Q: How does a small helical binder hold on to a broad, mostly hydrophobic face of beta strands, bordered by aromatic side chains? That is the problem at this site on the sn-glycerol-3-phosphate transporter from Gammaproteobacteria.

The target sequence is: MRIVQYGIYGLLIGNLTLANAQASELEDFRVQVQTSLWTTHFNPKPEHNNDQNLIGIEIYGKRLPSSRYQRYNDAFNYARPLAGAAWFRNSFGQKSLYAYGGVRQNLIRYGDVQTYGKLTAGFIHGYRGEYEDKIPFNQLGIAPAILPMLGAQYQRSFAELTLFGVSGVMLTVGLTF

The starting minibinder, of 73 residues, is: VIKEASKAFLKVLRHILRQAKEASGIFLEKIEEARQQGLDPKIADQMSEIVRNFKDWIEPVIEDTDEELEALN

Modelled complex:
């Protein structure tokens, strides 16, 4: 995981020199696209697929009204709703589609780097064959899913970790527009 | 559409968020292992702060999910 650590650190450091011109890009984007770089499992197995080949797109709405659930009371600590879709290969190498809605909650901001949490819920289609019965309601090839993410954005670029419970994580990177 | 579906969704949400909290603990342990292997302590502290902030965000959502489940009973 040292490459992921250095990548995150590099994004945080680079931010100290670009403070003035770029803050609005963290707040005004409507669309983002992403691709996977790495997947790793906390308890690796030989059949696990670490090459997800993910391509994803998300659309974002306006910031949500202030609520008692906002934790860091500053101008950047707000949430935005989103909808998205991602095409990828799952941990067993099967082609899959995740279609979802969710929210992105801005967290601590380090200069021009905005960290955030994201919580999505939707459906995954594509678990087939001998793994079909491992997912509830997968008789139609469709399974419900809820996925939390932790990310950081600098200008129009972001990196994001998707949590697969305690099984593993996937690193994605992308651009906002 | 029905209250039973809402309860099922909230129970799944609570489970996933509890797993995310547990994964945050695993991340904190891995950061400490990296510190022992030579990661700059200031970098390790910043990474740990980010993970704790994420955990602090999801903890109240778990509590709210529990309250909503109780209200549906």
């Amino acid at each position: 995981m040292r490459i992921v650590q250095y990548g995150i650190y590099g994004l945080l450091i680079g931010n100290l020199t670009l403070a003035n011109a770029q803050a609005s890009e963290l707040e005004d984007f409507r669309v983002q696209v992403q691709t996977s770089l790495w997947t790793t499992h906390f308890n690796p197995k030989p059949e696990h697929n670490n090459d997800q080949n993910l391509i994803g797109i998300e659309i974002y709405g306006k910031r949500l009204p202030s609520s008692r659930y906002q934790r860091y009371n500053d101008a950047f600590n707000y949430a935005r709703p989103l909808a998205g879709a991602a095409w990828f290969r799952n941990s067993f190498g099967q082609k899959s589609l995740y279609a979802y809605g969710g929210v992105r909650q801005n967290l601590i901001r380090y200069g021009d780097v905005q960290t955030y949490g994201k919580l999505t819920a939707g459906f995954i289609h594509g678990y087939r064959g001998e793994y079909e019965d491992k997912i509830p309601f997968n008789q139609l090839g469709i399974a419900p899913a809820i996925l939390p993410m932790l990310g950081a954005q600098y200008q129009r670029s972001f990196a994001e970790l998707t949590l697969f419970g305690v099984s593993g994580v996937m690193l994605t990177v992308g651009l906002t527009f | 559409v029905i209250k039973e579906a809402s309860k099922a969704f909230l129970k799944v949400l609570r489970h996933i968020l509890r797993q995310a909290k547990e994964a945050s603990g695993i991340f904190l342990e891995k950061i400490e292992e990296a510190r022992q292997q030579g990661l700059d302590p200031k970098i390790a502290d910043q990474m740990s702060e980010i993970v704790r902030n994420f955990k602090d965000w999801i903890e109240p959502v778990i509590e709210d999910t529990d309250e909503e489940l109780e209200a549906l009973n």

A: It lays two helices across that face. Every gain, loss or lack of effect described here is a computational estimate, as is every structure, and none is measured. Each variant is made from and compared with the template, meaning the best design so far.

Q: What does F to R at position 9 do?

A: F9, in the binder's first helix, rests on target A121 and I146. The mutation is predicted to be strongly deleterious. No reliable bound pose emerges, but a charged guanidinium is probably a poor substitute for a ring on this nonpolar patch.

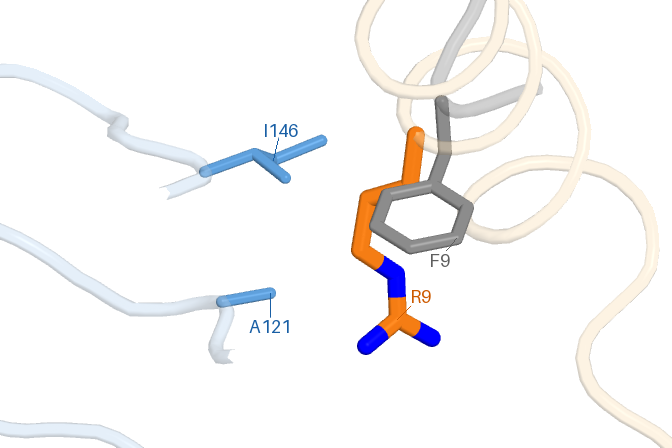
F to R at position 9, overlaid on the template's pose near target A121 and I146, with the old side chain gray, the new one orange and target residues blue. Here and below, any dashes link polar atoms that lie close in one sampled model; the text follows the consensus of the predictions, so the two can differ.

Q: And F to V at position 54?

A: F54, in the second helix, covers target G117, L150 and L163. Predicted affinity decreases sharply, and the binder cannot be placed with confidence. Glycine leaves a hollow on a strand's surface, and valine is likely too short to fill it.

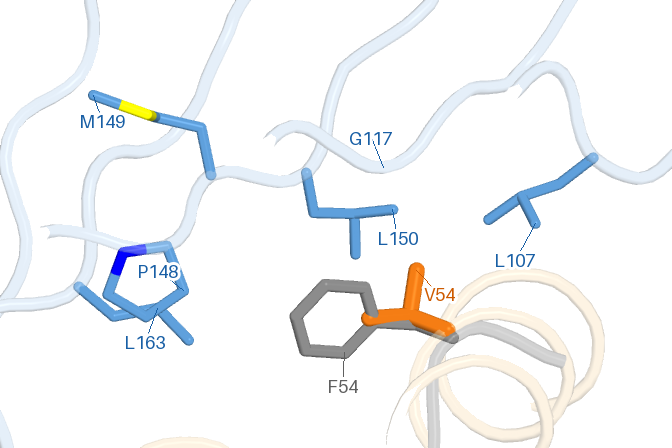
F to V at position 54, overlaid on the template's pose near target G117, L150 and L163.

Q: What about E to K at position 49 with I to E at position 50?

A: Binder E49 touches target I108 and hydrogen bonds to Y110, while I50 sits against target Y110, T115 and L150. The pair is predicted to weaken binding greatly. The pose is uncertain, and either the charge reversal or a carboxylate beside the target's leucine could be responsible.

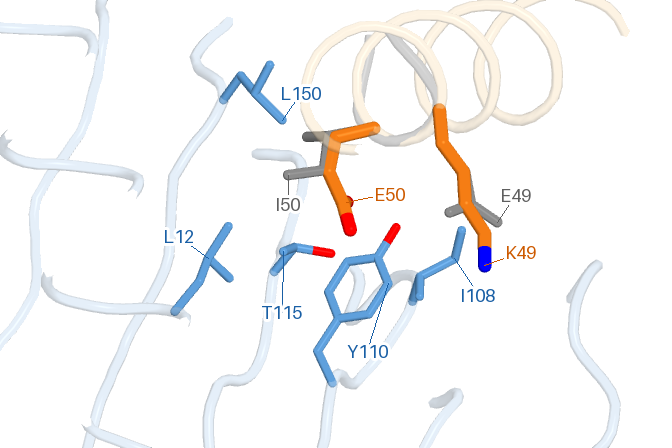
E to K at position 49 and I to E at position 50, overlaid on the template's pose near target I108, Y110, T115 and L150.

Q: How does P to Q at position 60 fare?

A: P60, in the second helix, has no consistent contact with the target. This mutation is expected to enhance affinity greatly, and it enters the template. Q60 only grazes target Y69, while binder F54 gains contact with target M149. The benefit may lie mainly in the backbone, since proline lacks the amide hydrogen that a regular helix uses.

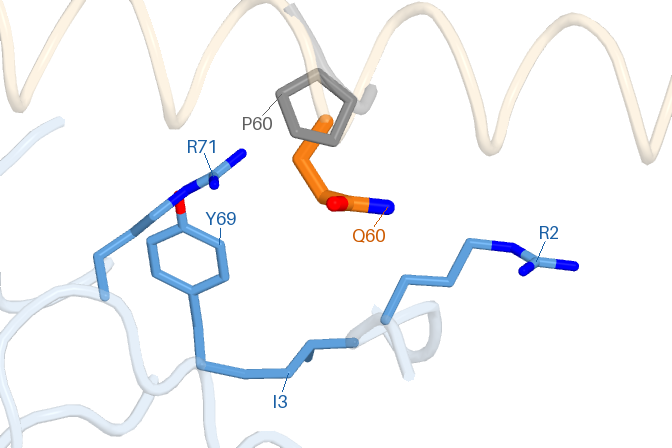
P to Q at position 60, with target Y69 and R71.

Q: What happens with I to T at position 50?

A: I50 lies against target Y110, T115 and L150. The change is predicted to be neutral, so the template keeps isoleucine. Threonine loses L150 but retains T115 and hydrogen bonds to Y110, which binder Q46 now also engages. The polar contacts plausibly offset the lost packing.

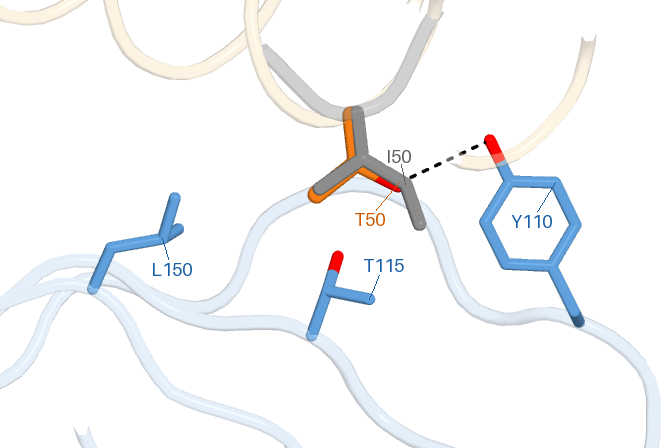
I to T at position 50, with target Y110, T115 and L150.

Q: And A to H at position 20 with E to F at position 49?

A: A20, in the first helix, meets target P148, and E49 touches target I108 and hydrogen bonds to Y110. Predicted affinity decreases steeply. H20 hydrogen bonds to the backbone of target L163 and G165, and F49 trades target Y110 for Y72. However, binder F9 and V12 lose target I146, and binder I16 loses P148. Histidine may displace the first helix, though the two effects are not separated here.

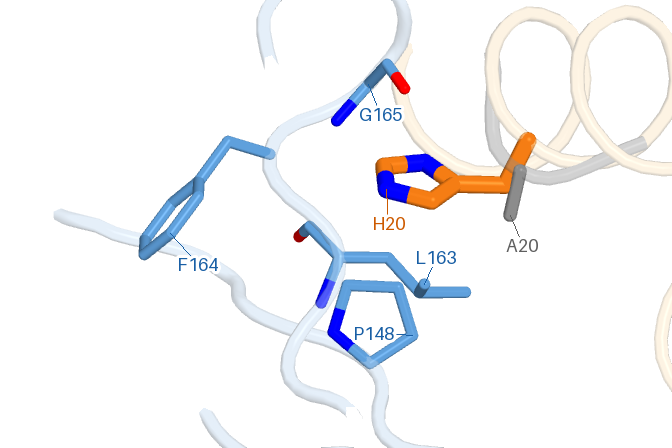
A to H at position 20, with target P148, L163 and G165.

Q: What about V to M at position 12 with F to L at position 27?

A: In the first helix, V12 touches target I146, and F27 touches target F42, L163 and V169. Together the mutations are predicted to be beneficial, and both are carried forward. M12 spans target P144, A145 and I146, whereas L27 keeps only F42. Methionine's longer reach is a plausible cause, but neither mutation can be credited alone.

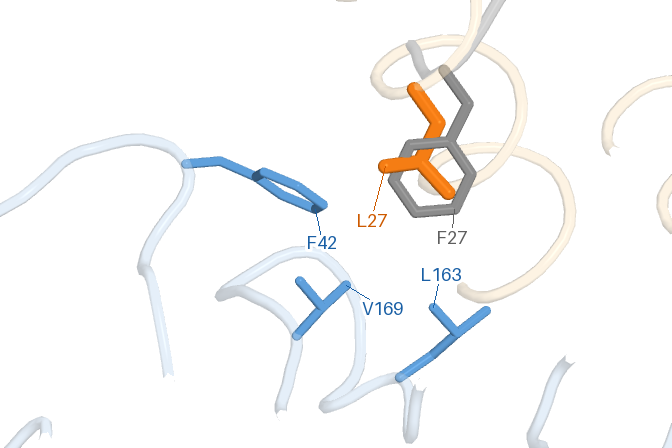
F to L at position 27, with target F42, L163 and V169.

Q: What does Q to L at position 60 do?

A: In the template, Q60 leans on target Y69. Leucine is predicted to strengthen binding, and this variant becomes the template. L60 nestles among target Y69, Y72 and F76, while binder N53 and W57 gain F76 and binder V61 gains Y69. Nonpolar packing in this aromatic cluster seems to outweigh two losses: the hydrogen bond from binder N53 to Y69, and the salt bridge from binder D56 to target R71.

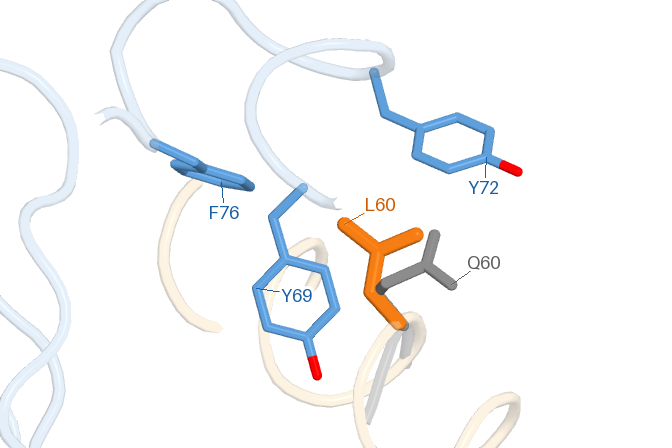
Q to L at position 60, with target Y69, Y72 and F76.

Q: And F to I at position 54?

A: F54 now contacts target L107, G117, M149, L150 and L163. Isoleucine is expected to reduce affinity severely. It keeps only L107 and L150, and binder I50 loses L150. Taken with valine, this suggests that hydrophobicity is not enough, and that the hollow needs a ring's reach and flat shape.

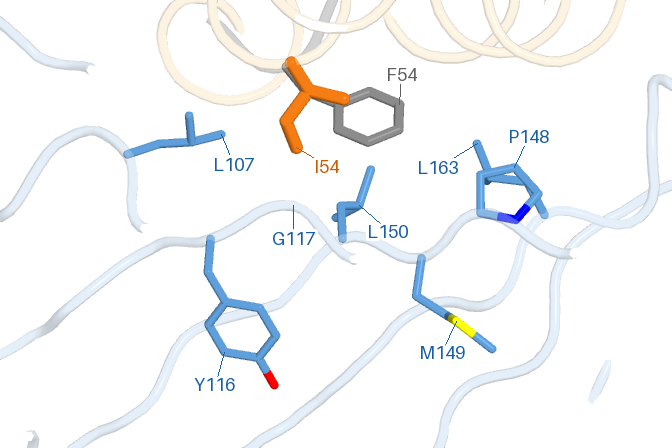
F to I at position 54, with target L107, G117, M149, L150 and L163.

Q: How about D to L at position 56?

A: D56, in the second helix, just brushes target F76. Predicted affinity is essentially unchanged, and aspartate stays. L56 does settle against F76, but perhaps too near the edge of the interface to matter.

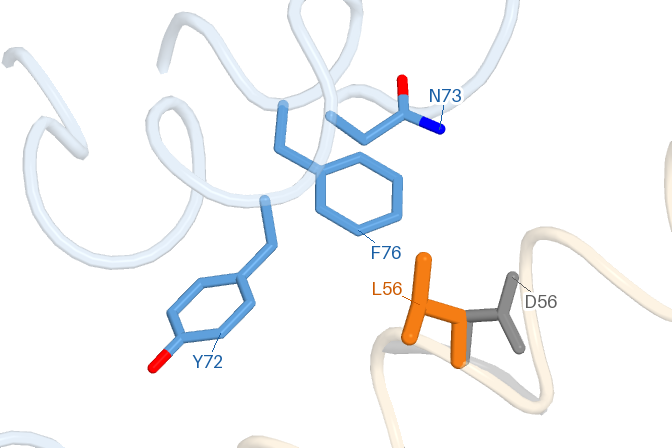
D to L at position 56, with target Y72, N73 and F76.

Q: What comes of A to Y at position 20?

A: The methyl of A20 sits on target P148. Tyrosine is predicted to be highly deleterious. It reaches target L163 and hydrogen bonds to the backbone there and at G165, and the second helix adds some contacts. Yet binder M12 loses target P144 and A145, and binder Q19 loses G165. The bulky ring probably props the first helix away from the strands.

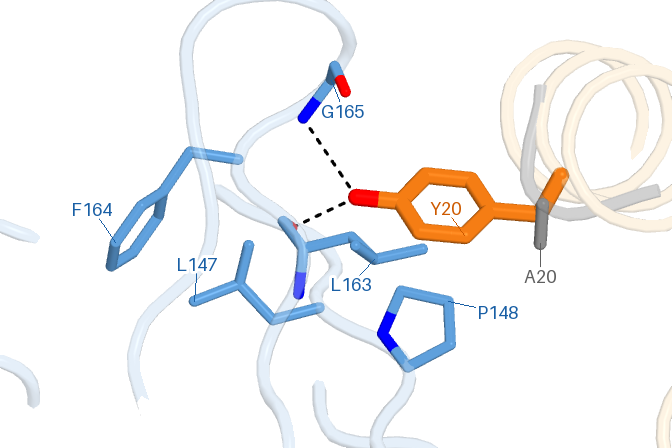
A to Y at position 20, with target P148, L163 and G165.

Q: And W to Q at position 57?

A: W57, in the second helix, lies across target Q105, L107, G117, K118 and L119 and reaches Y69 and F76. A large decrease in affinity is predicted. Q57 retains only F76, binder N53 loses F76, and binder L60 and D64 lose their packing against Y69. The broad indole appears to link the strand face to the aromatic cluster, which glutamine cannot do.

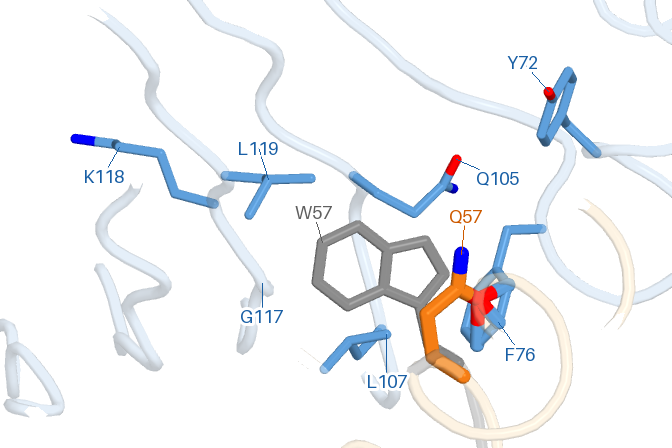
W to Q at position 57, with target F76, Q105, L107, G117, K118 and L119.

Q: What about A to L at position 20 with E to D at position 49?

A: A20 touches target P148, while E49 touches target I108 and hydrogen bonds to Y110. This variant is predicted to weaken binding substantially. L20 adds target L163, but binder Q19, E22 and I26 lose target G165, V166 and F42, respectively. The shorter D49 hardly reaches its partners. Crowding, the missing hydrogen bond or both may outweigh a new salt bridge from binder E63 to target R68.

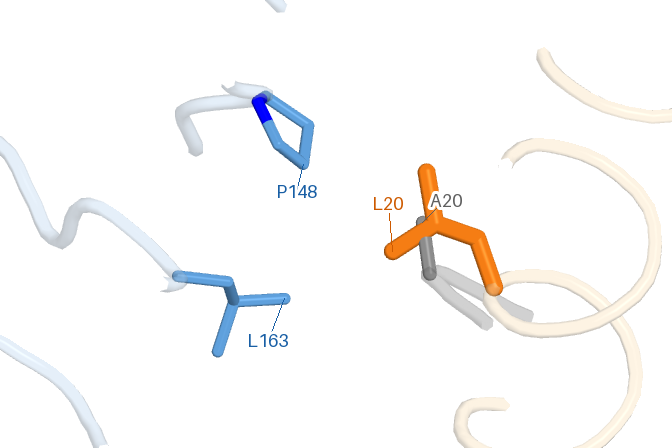
A to L at position 20, with target P148 and L163.

Q: How does A to R at position 20 fare?

A: The alanine's partner is again target P148. Arginine is expected to reduce affinity greatly. It hydrogen bonds to the backbone of target L163, but binder L17, Q19 and E22 come away from target L119, G165 and V166. Since chemically different replacements all cost the first helix contacts, size is the likely common cause.

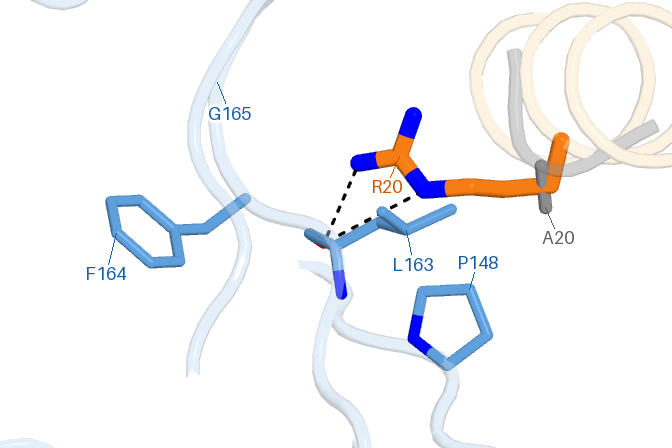
A to R at position 20, with target P148, L163 and G165.

Q: And L to D at position 60?

A: L60 sits among target Y69, Y72 and F76. Predicted affinity decreases. D60 keeps Y69 and forms a salt bridge with target R71, but gives up the other rings, and binder N53 and W57 lose F76. The charge pair apparently does not repay the lost nonpolar packing.

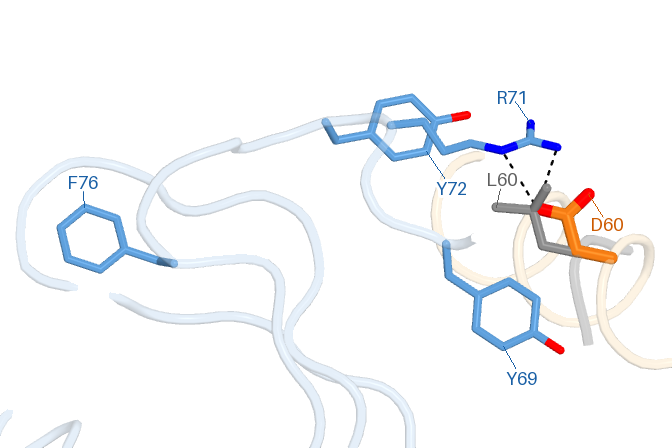
L to D at position 60, with target Y69, R71, Y72 and F76.

Q: What happens with M to R at position 12 plus E to M at position 22?

A: M12 covers target P144, A145 and I146, and E22, on the same helix, touches target V166. The combination is predicted to be deleterious. R12 keeps only I146, M22 still meets V166, and binder N53, W57 and L60 lose target F76. Charge on a nonpolar patch may be the cause, although position 22 could contribute.

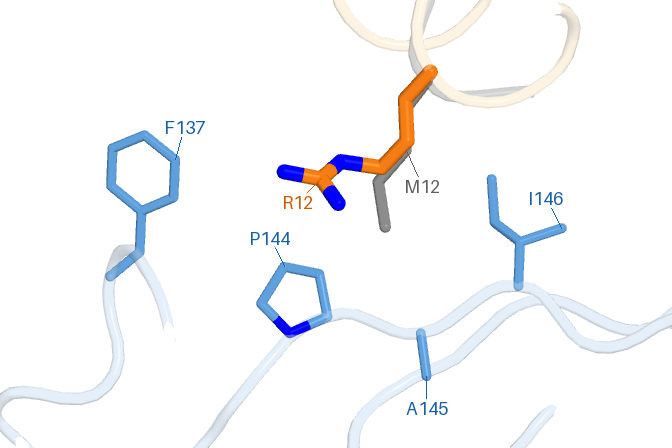
M to R at position 12, with target P144, A145 and I146.

Q: What about F to L at position 9 with V to Y at position 61?

A: F9 rests on target A121 and I146, and V61, in the second helix, on target Y69 and L119. Predicted affinity decreases sharply. L9 makes no lasting contact, and Y61 keeps only L119. Binder I16 also loses target P148, and binder N53 and W57 lose target F76. Leucine may be too short or tyrosine too bulky, and this pair cannot distinguish the two.

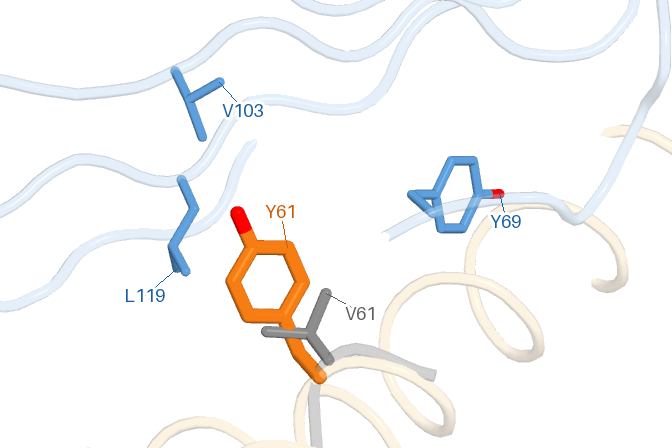
V to Y at position 61, with target Y69, V103 and L119.

Q: Which design ranks highest overall?

A: It is the template carrying V to M at position 12, F to L at position 27 and P to L at position 60. Its predicted binding is far stronger than that of the starting design.

Its sequence is: VIKEASKAFLKMLRHILRQAKEASGILLEKIEEARQQGLDPKIADQMSEIVRNFKDWIELVIEDTDEELEALN

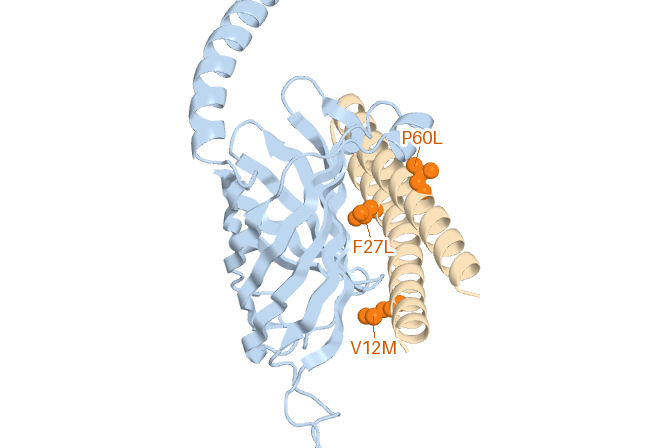
The final complex, with the target pale blue, the binder pale orange and the side chains that differ from the start as orange spheres.

Q: What does this target want from a binder?

A: The predictions favor large aromatics at binder positions 54 and 57, over the strands around target G117, and probably phenylalanine at 9, against target A121 and I146. At 60 they favor a nonpolar, helix-compatible residue such as leucine, facing target Y69, Y72 and F76. Methionine at 12 and leucine at 27 are supported as a pair. Position 20 does best as a small alanine against target P148. Position 50 tolerates threonine and 56 tolerates leucine, while the case for glutamate at 49 rests only on paired mutations.

The predictions disfavor proline or aspartate at 60, bulk at 20, smaller side chains at 54 and 57, and charge on the nonpolar patch beneath 9 and probably 12. An added hydrogen bond or salt bridge is not expected to enhance affinity when it comes at the cost of the surrounding packing.